Scientist: The target is the 16S rRNA (guanine(966)-N(2))-methyltransferase RsmD from Savagea.

Target sequence: MRIIAGTCRGMKLQTLQGETTRPTSDKVKESLFNRIGPYFDGGIVVDLFGGSGALALEALSRGAEHAYIFESDRRALTTIRQNVEKTKMSSRVTIVPSRAEKSIAYLQQREVCIDYLFLDPPYEKTEYYALIAQFVEMEIMCHNAIIVCEHMSSYTLPEHYGTFQRSSEKKYGASTISIYTE

Starting binder: DFRRRILDAFSAIISRLRREVKREARRSGGRISRRMRRLLRAIRILNRARFDVVDIFEELDDQ

The two are predicted to dock like this:
Amino acid sequence: MRIIAGTCRGMKLQTLQGETTRPTSDKVKESLFNRIGPYFDGGIVVDLFGGSGALALEALSRGAEHAYIFESDRRALTTIRQNVEKTKMSSRVTIVPSRAEKSIAYLQQREVCIDYLFLDPPYEKTEYYALIAQFVEMEIMCHNAIIVCEHMSSYTLPEHYGTFQRSSEKKYGASTISIYTE
Amino acid sequence: DFRRRILDAFSAIISRLRREVKREARRSGGRISRRMRRLLRAIRILNRARFDVVDIFEELDDQ
């Protein structure tokens, strides 16, 4: 796994061993960021299920301003910290060692509005997709924010969350990336 | 390559409009003005077009 474009282009990222069956390949990242970028002029990124930090770090490399990465797994947190240090992004990343359920309260306390929300929960935890509705209802999303959700292709997400509609749906085998915009 | 140039152009136009929306939001104290609504509509149209254009480019690669 590597940074595809931007200031950290070509930099290799540490991955969690034994979990690389997910379709977060370099090709999938490129396809995603072509749709939501390919470059950003600032903006706040929130990644609710950080993993290795790859999506957040890619967005920062492409010009996002700051990223909040939520992750509760100790090994994943170690990997994220290593990748943040390797990319020299420590001043542009806030690693929050908390479950995604606590993210809204955390961000509201800081008066954060989100430009890019990434949500990739464990597939069996479909209750986490309800967080999308909460983020929209709690008015924490900036105007014209983009919500990116990875889910099993067999799992159907709603066409709308409040004022956000599904604007793109791209299948990558067993996984699908759905993009919601206003 | 020309595909990259086209996607870069989408990004630049959308970024310009997003900056204008943020400027309008500051000027209106957070209220959504008529001008702001029109700018947000323009961004929505461009995002949809970008999604479609990327799909087309990827179909060309599959040939």

Colleague: All structures and effects here are predicted; none comes from a binding measurement.

Scientist: The first mutant combines R48W, F51W and E58D. In the binder's second helix, R48 grazes target Q165, F51 rests against target R35, S167, S168 and I179, and E58 bonds to target S31, R35 and K170. Is the combination predicted to strengthen binding?

Colleague: No, it is predicted to weaken it greatly, and no reliable complex emerges. Tryptophan may crowd the site, or the shorter aspartate may miss its partners.

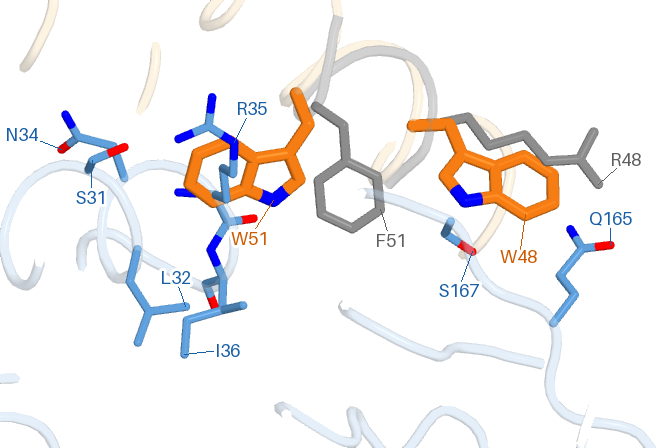
F51W and R48W overlaid on the starting pose near target R35, Q165 and S167, with old side chains gray, new ones orange and target residues blue. Only one of the repeated predictions is pictured each time, with dashes for its possible hydrogen bonds; the discussion ignores those that don't recur across predictions.

Scientist: Is R44N with F51Y favourable or unfavourable? Binder R44 lies against target E182.

Colleague: Strongly unfavourable in the prediction, again without a dependable pose. Both mutants alter F51, suggesting its site tolerates little, though neither isolates it.

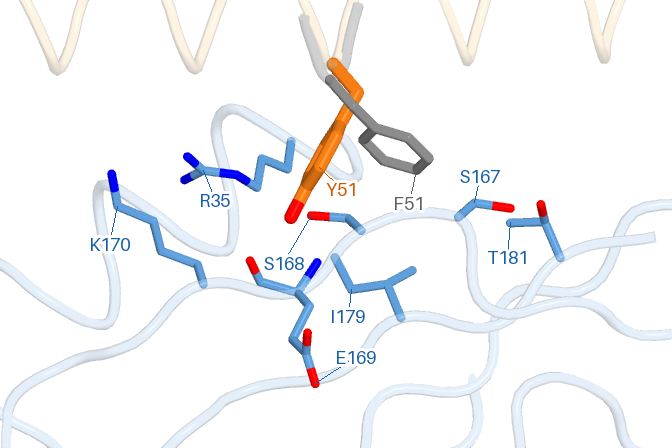
F51Y overlaid on the starting pose near target R35, S167 and I179.

Scientist: In the first helix, S11 hydrogen-bonds to the backbone of target Y39, and S15 brushes target D41. Is the mutant with S11A and S15N expected to bind more tightly?

Colleague: Yes, it is predicted to, and becomes the current lead. Alanine sits against target Y39, and asparagine contacts target D41 more fully. A closer fit along this loop may outweigh the lost hydrogen bond.

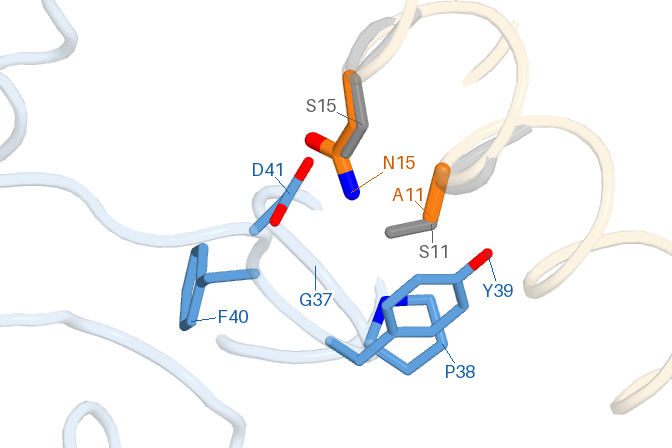
S11A and S15N beside target Y39, F40 and D41.

Scientist: Do M36L and N47Q improve complementarity? In the second helix, M36 leans on target H143 and N47 just reaches target T181.

Colleague: Yes, modelled binding improves, and both carry forward. Leucine keeps the contact, while the longer glutamine hydrogen-bonds to the backbone of target R35. Binder L40 picks up target H143, although binder R18 loses its salt bridge to target D115. Either substitution could be responsible.

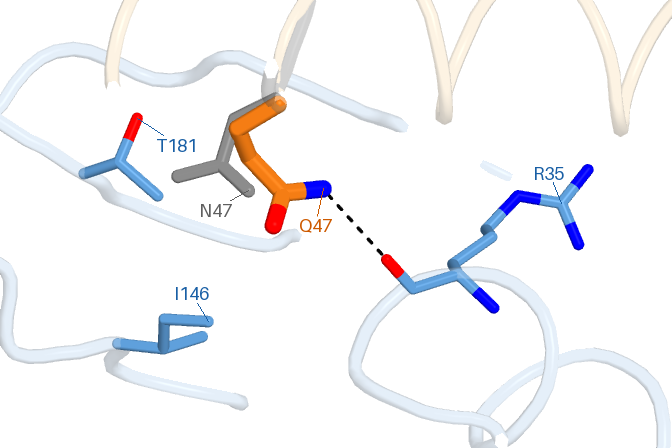
N47Q near target R35, I146 and T181.

Scientist: How does I43T compare with the current lead? That second-helix isoleucine lies against target N144.

Colleague: It outperforms the lead in predicted affinity and replaces it. Threonine keeps the contact, and binder R18 now meets target Y116. A smaller, polar side chain plausibly suits the neighbouring amide better.

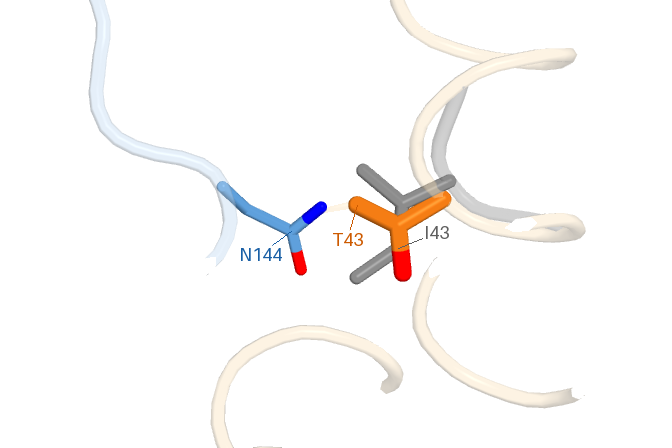
I43T beside target N144.

Scientist: Suppose R50P and F51Y were present. R50 hydrogen-bonds to the backbone of target R35 and G37, while F51 now also reaches target T181. Would the binder be poorer in the model?

Colleague: Yes, far poorer by prediction, with no trustworthy pose. Proline cannot make those bonds and tends to disrupt helices, but F51Y may also contribute.

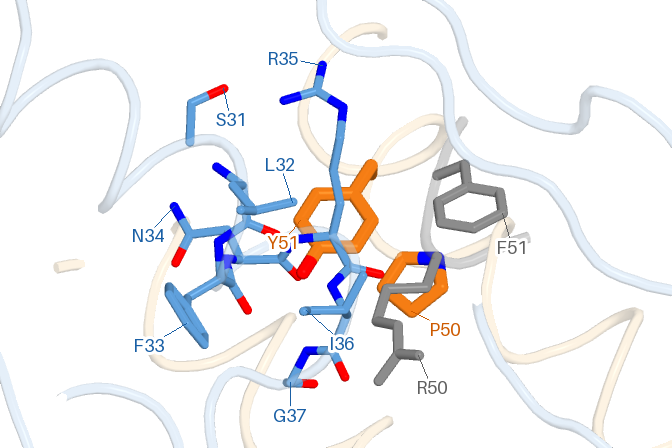
R50P and F51Y overlaid on the lead's pose near target R35, I36 and G37.

Scientist: Is R18H with V21Q expected to strengthen binding? In the first helix, R18 again pairs with target D115 and contacts target Y116 and N144; V21 touches target H143.

Colleague: No, it is predicted to weaken it. Glutamine hydrogen-bonds to target N144, but histidine only skims its neighbours, and both binder positions 18 and 22 lose salt bridges to target D115. Arginine's reach and charge seem useful here.

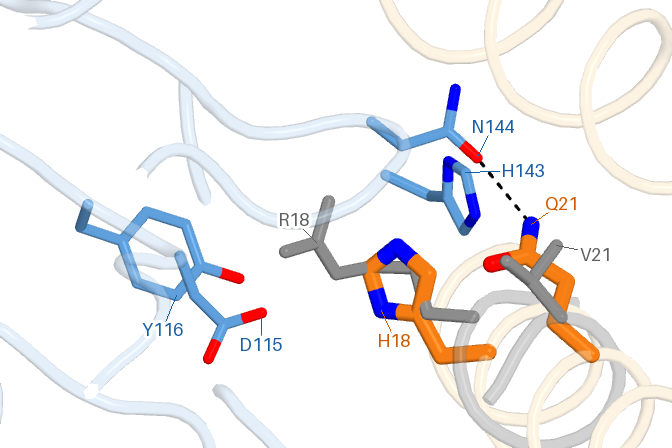
R18H and V21Q near target D115, Y116, H143 and N144.

Scientist: Are N15R, K22R and L40Y favourable together? N15 bonds to the backbone of target Y39 and touches target F40 and D41. K22 pairs with target D115, and L40 contacts target H143.

Colleague: They look strongly unfavourable in the model. Tyrosine keeps its contact, but R15 lacks the backbone bond and R22 switches to target D41. Binder L7 and D8 lose contacts too, so the larger side chains may displace the first helix.

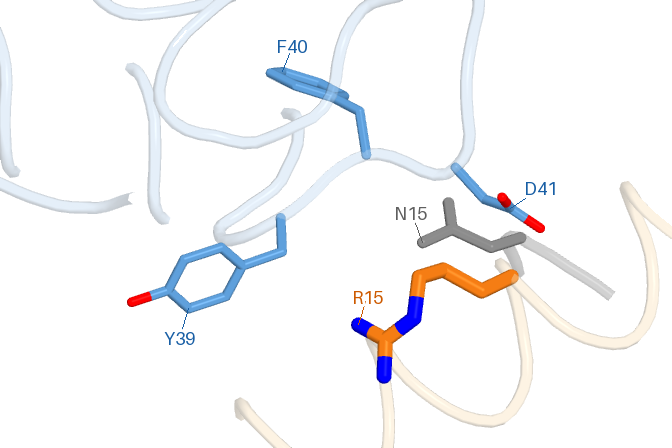
N15R beside target Y39, F40 and D41.

Scientist: First-helix L7 rests on target N34 and P38, while Q47 now only grazes target N144, I146 and T181. Is the mutant with L7G and Q47Y predicted to bind more tightly?

Colleague: No, less tightly, as computed. Tyrosine contacts all three more fully and bonds to the backbone of target N144, but glycine gives up most of leucine's contact. That loss, or glycine's helix-loosening tendency, may outweigh the gain.

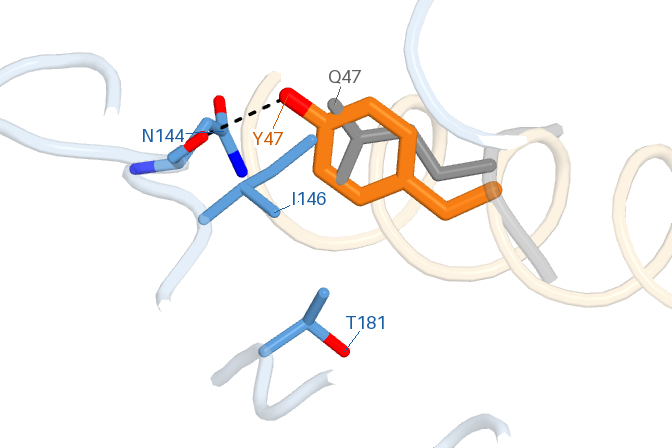
Q47Y near target N144, I146 and T181.

Scientist: Do L7M, A11G and A25E improve complementarity? Along the same helix as L7, A11 lightly touches target G37, P38 and Y39, and A25 target H143.

Colleague: No, predicted binding is essentially unchanged, so the lead stays. Methionine and glycine make only faint contacts, while glutamate settles against target H143. Gains and losses may cancel.

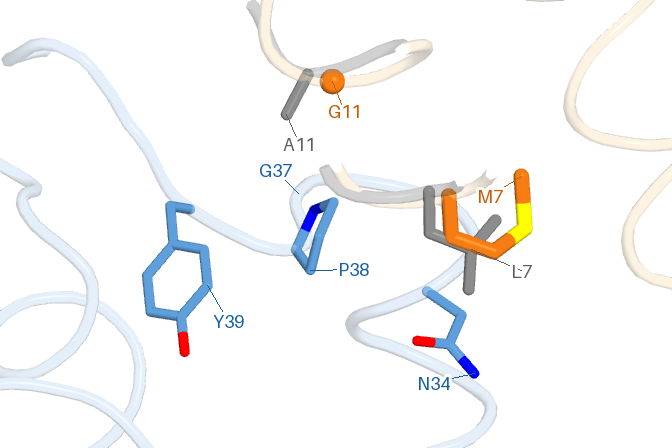
L7M and A11G near target N34, G37, P38 and Y39.

Scientist: How does I45S compare? This second-helix position has no steady target contact.

Colleague: It closely matches the lead's predicted affinity and is not kept. Serine also stays off the interface, and a new salt bridge between binder R44 and target E182 brings no evident benefit.

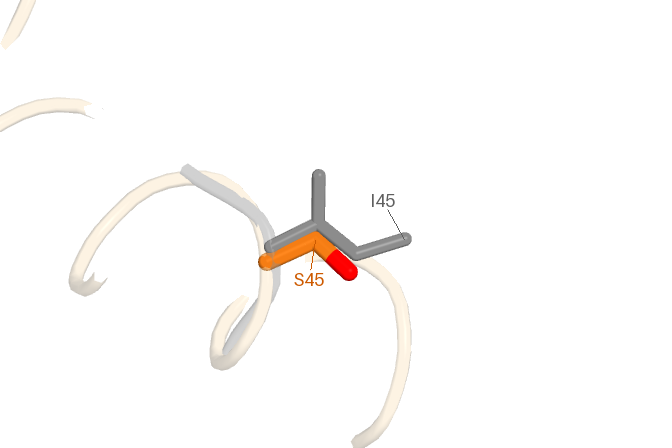
I45S, with no target residue close enough to show.

Scientist: Suppose we had D1S, L40I and D52R. Of the old residues, only L40 has a steady partner, target H143. Would the binder be poorer in the model?

Colleague: No, it is predicted to be better, and becomes the current lead. Isoleucine retains that contact, and its backbone hydrogen-bonds to target N144. R52 brushes target S167, while S1 remains free. The new bond may help, though removing two negative charges could also matter.

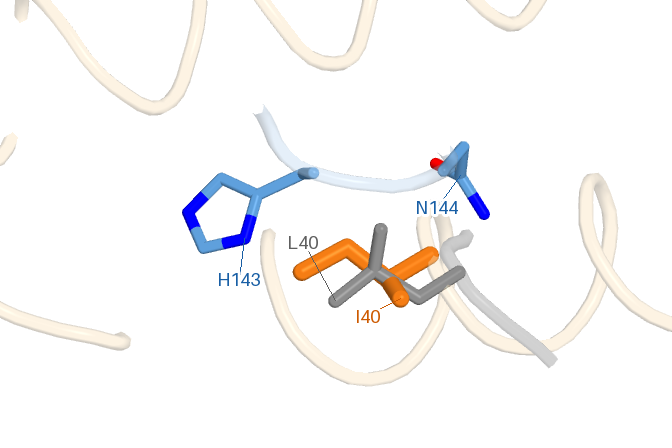
L40I beside target H143 and N144.

Scientist: Is L7W with L36N expected to strengthen binding? These leucines cover target N34 and P38, and target H143, respectively.

Colleague: No, modelled binding weakens. Tryptophan keeps both partners, but asparagine loses the histidine, suggesting that position 36 needs a nonpolar side chain with enough reach.

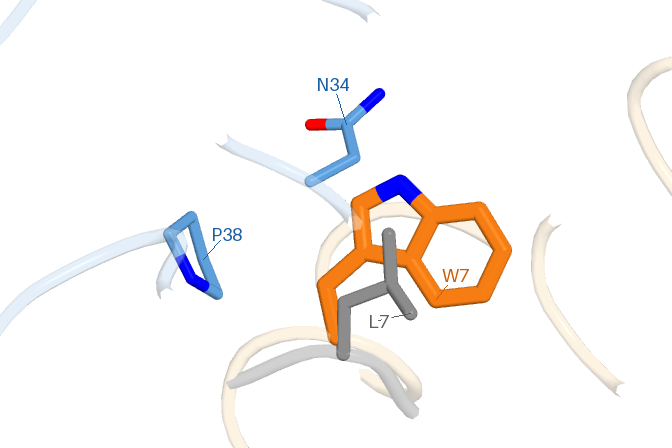
L7W beside target N34 and P38.

Scientist: Is N15K with V21H favourable? N15 still holds the target's Y39 to D41 loop, and V21 meets target H143.

Colleague: Strongly unfavourable, by prediction. Lysine retains only target D41, histidine makes glancing contacts, and binder R18 loses a hydrogen bond to target Y116. Both long, basic replacements for N15 forfeit its backbone bond, which may matter more than charge, though neither appears alone.

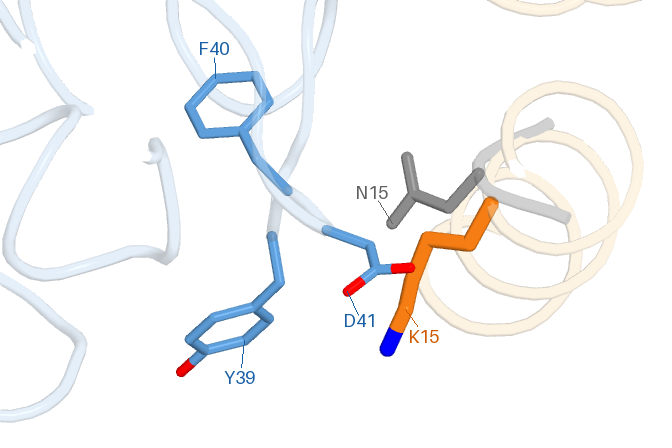
N15K near target Y39, F40 and D41.

Scientist: Is the A11D mutant predicted to bind more tightly? The alanine sits lightly against target G37, P38 and Y39.

Colleague: No, much less tightly in the model. Aspartate hardly contacts the loop, binder L7 loses both partners, and binder N15 loses its backbone bond. This close approach probably cannot accommodate a larger, charged group.

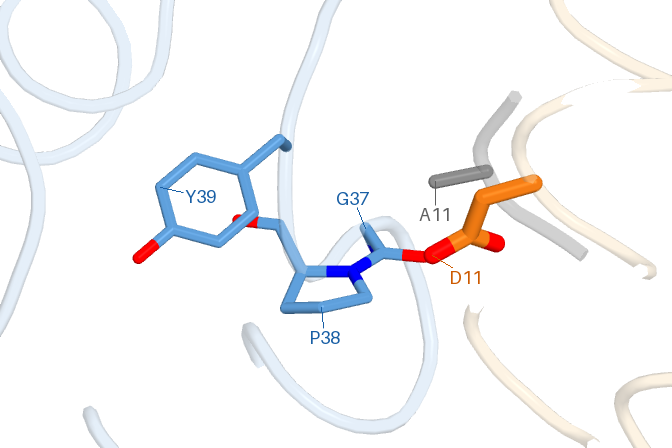
A11D near target G37, P38 and Y39.

Scientist: Does A12R improve complementarity? This neighbouring alanine has no lasting target contact.

Colleague: No, computed binding is about the same, and the lead stands. Arginine finds no partner either, presumably remaining in solvent.

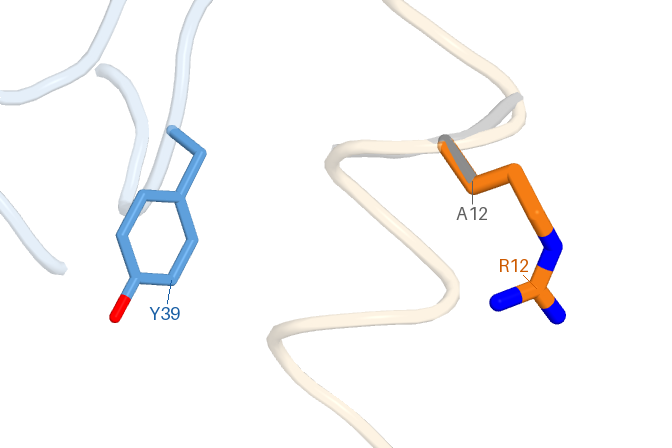
A12R with target Y39 nearby.

Scientist: How does T43S compare with the current lead? The threonine rests against target N144.

Colleague: It closely matches it in predicted affinity and is not adopted. Serine's contact is lighter, while binder Q47 and R50 gain hydrogen bonds to the target backbone. Either small hydroxyl side chain seems acceptable.

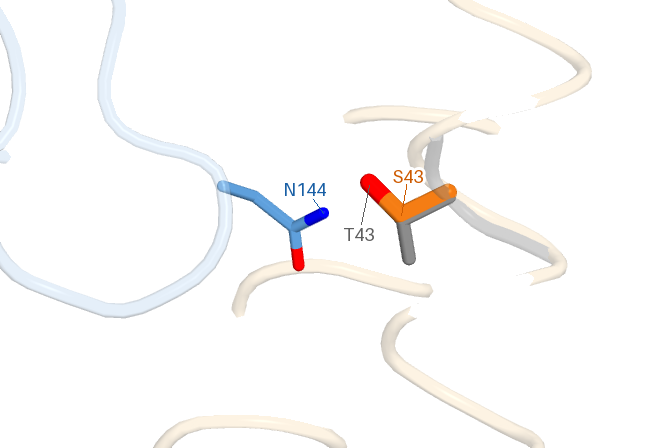
T43S beside target N144.

Scientist: Which design is best overall, and what does this target want?

Colleague: The best carries D1S, S11A, S15N, M36L, L40I, I43T, N47Q and D52R, and is predicted to bind far better than the start, with a confidently modelled interface.

Final binder: SFRRRILDAFAAIINRLRREVKREARRSGGRISRRLRRLIRATRILQRARFRVVDIFEELDDQ

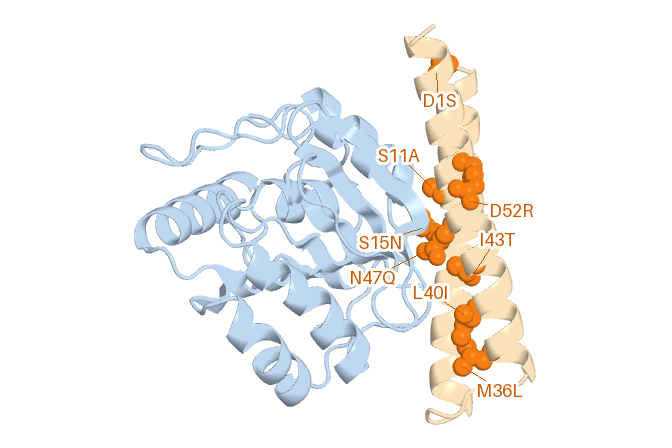
The final complex, with the target pale blue, the binder pale orange and the changed side chains as orange spheres.

Colleague: In the binder's first helix, the predictions favour a nonpolar residue at 7 against target P38, a tiny one at 11, and asparagine at 15 for the backbone of target Y39. Binder R18 and K22 pair with target D115, and binder R19 with target D41.

Around target H143 and N144, they favour aliphatic side chains at binder positions 21, 36 and 40, and a small hydroxyl at 43. They also favour keeping the binder's cluster around target R35: R50 bonding to the backbone, F51 and V54 supplying nonpolar contact, and D55 and E58 forming salt bridges.

The clearest thing to avoid is aspartate at 11. Long basic residues at 15, proline at 50 and larger aromatics at 51 also look risky, though that evidence comes only from combined substitutions.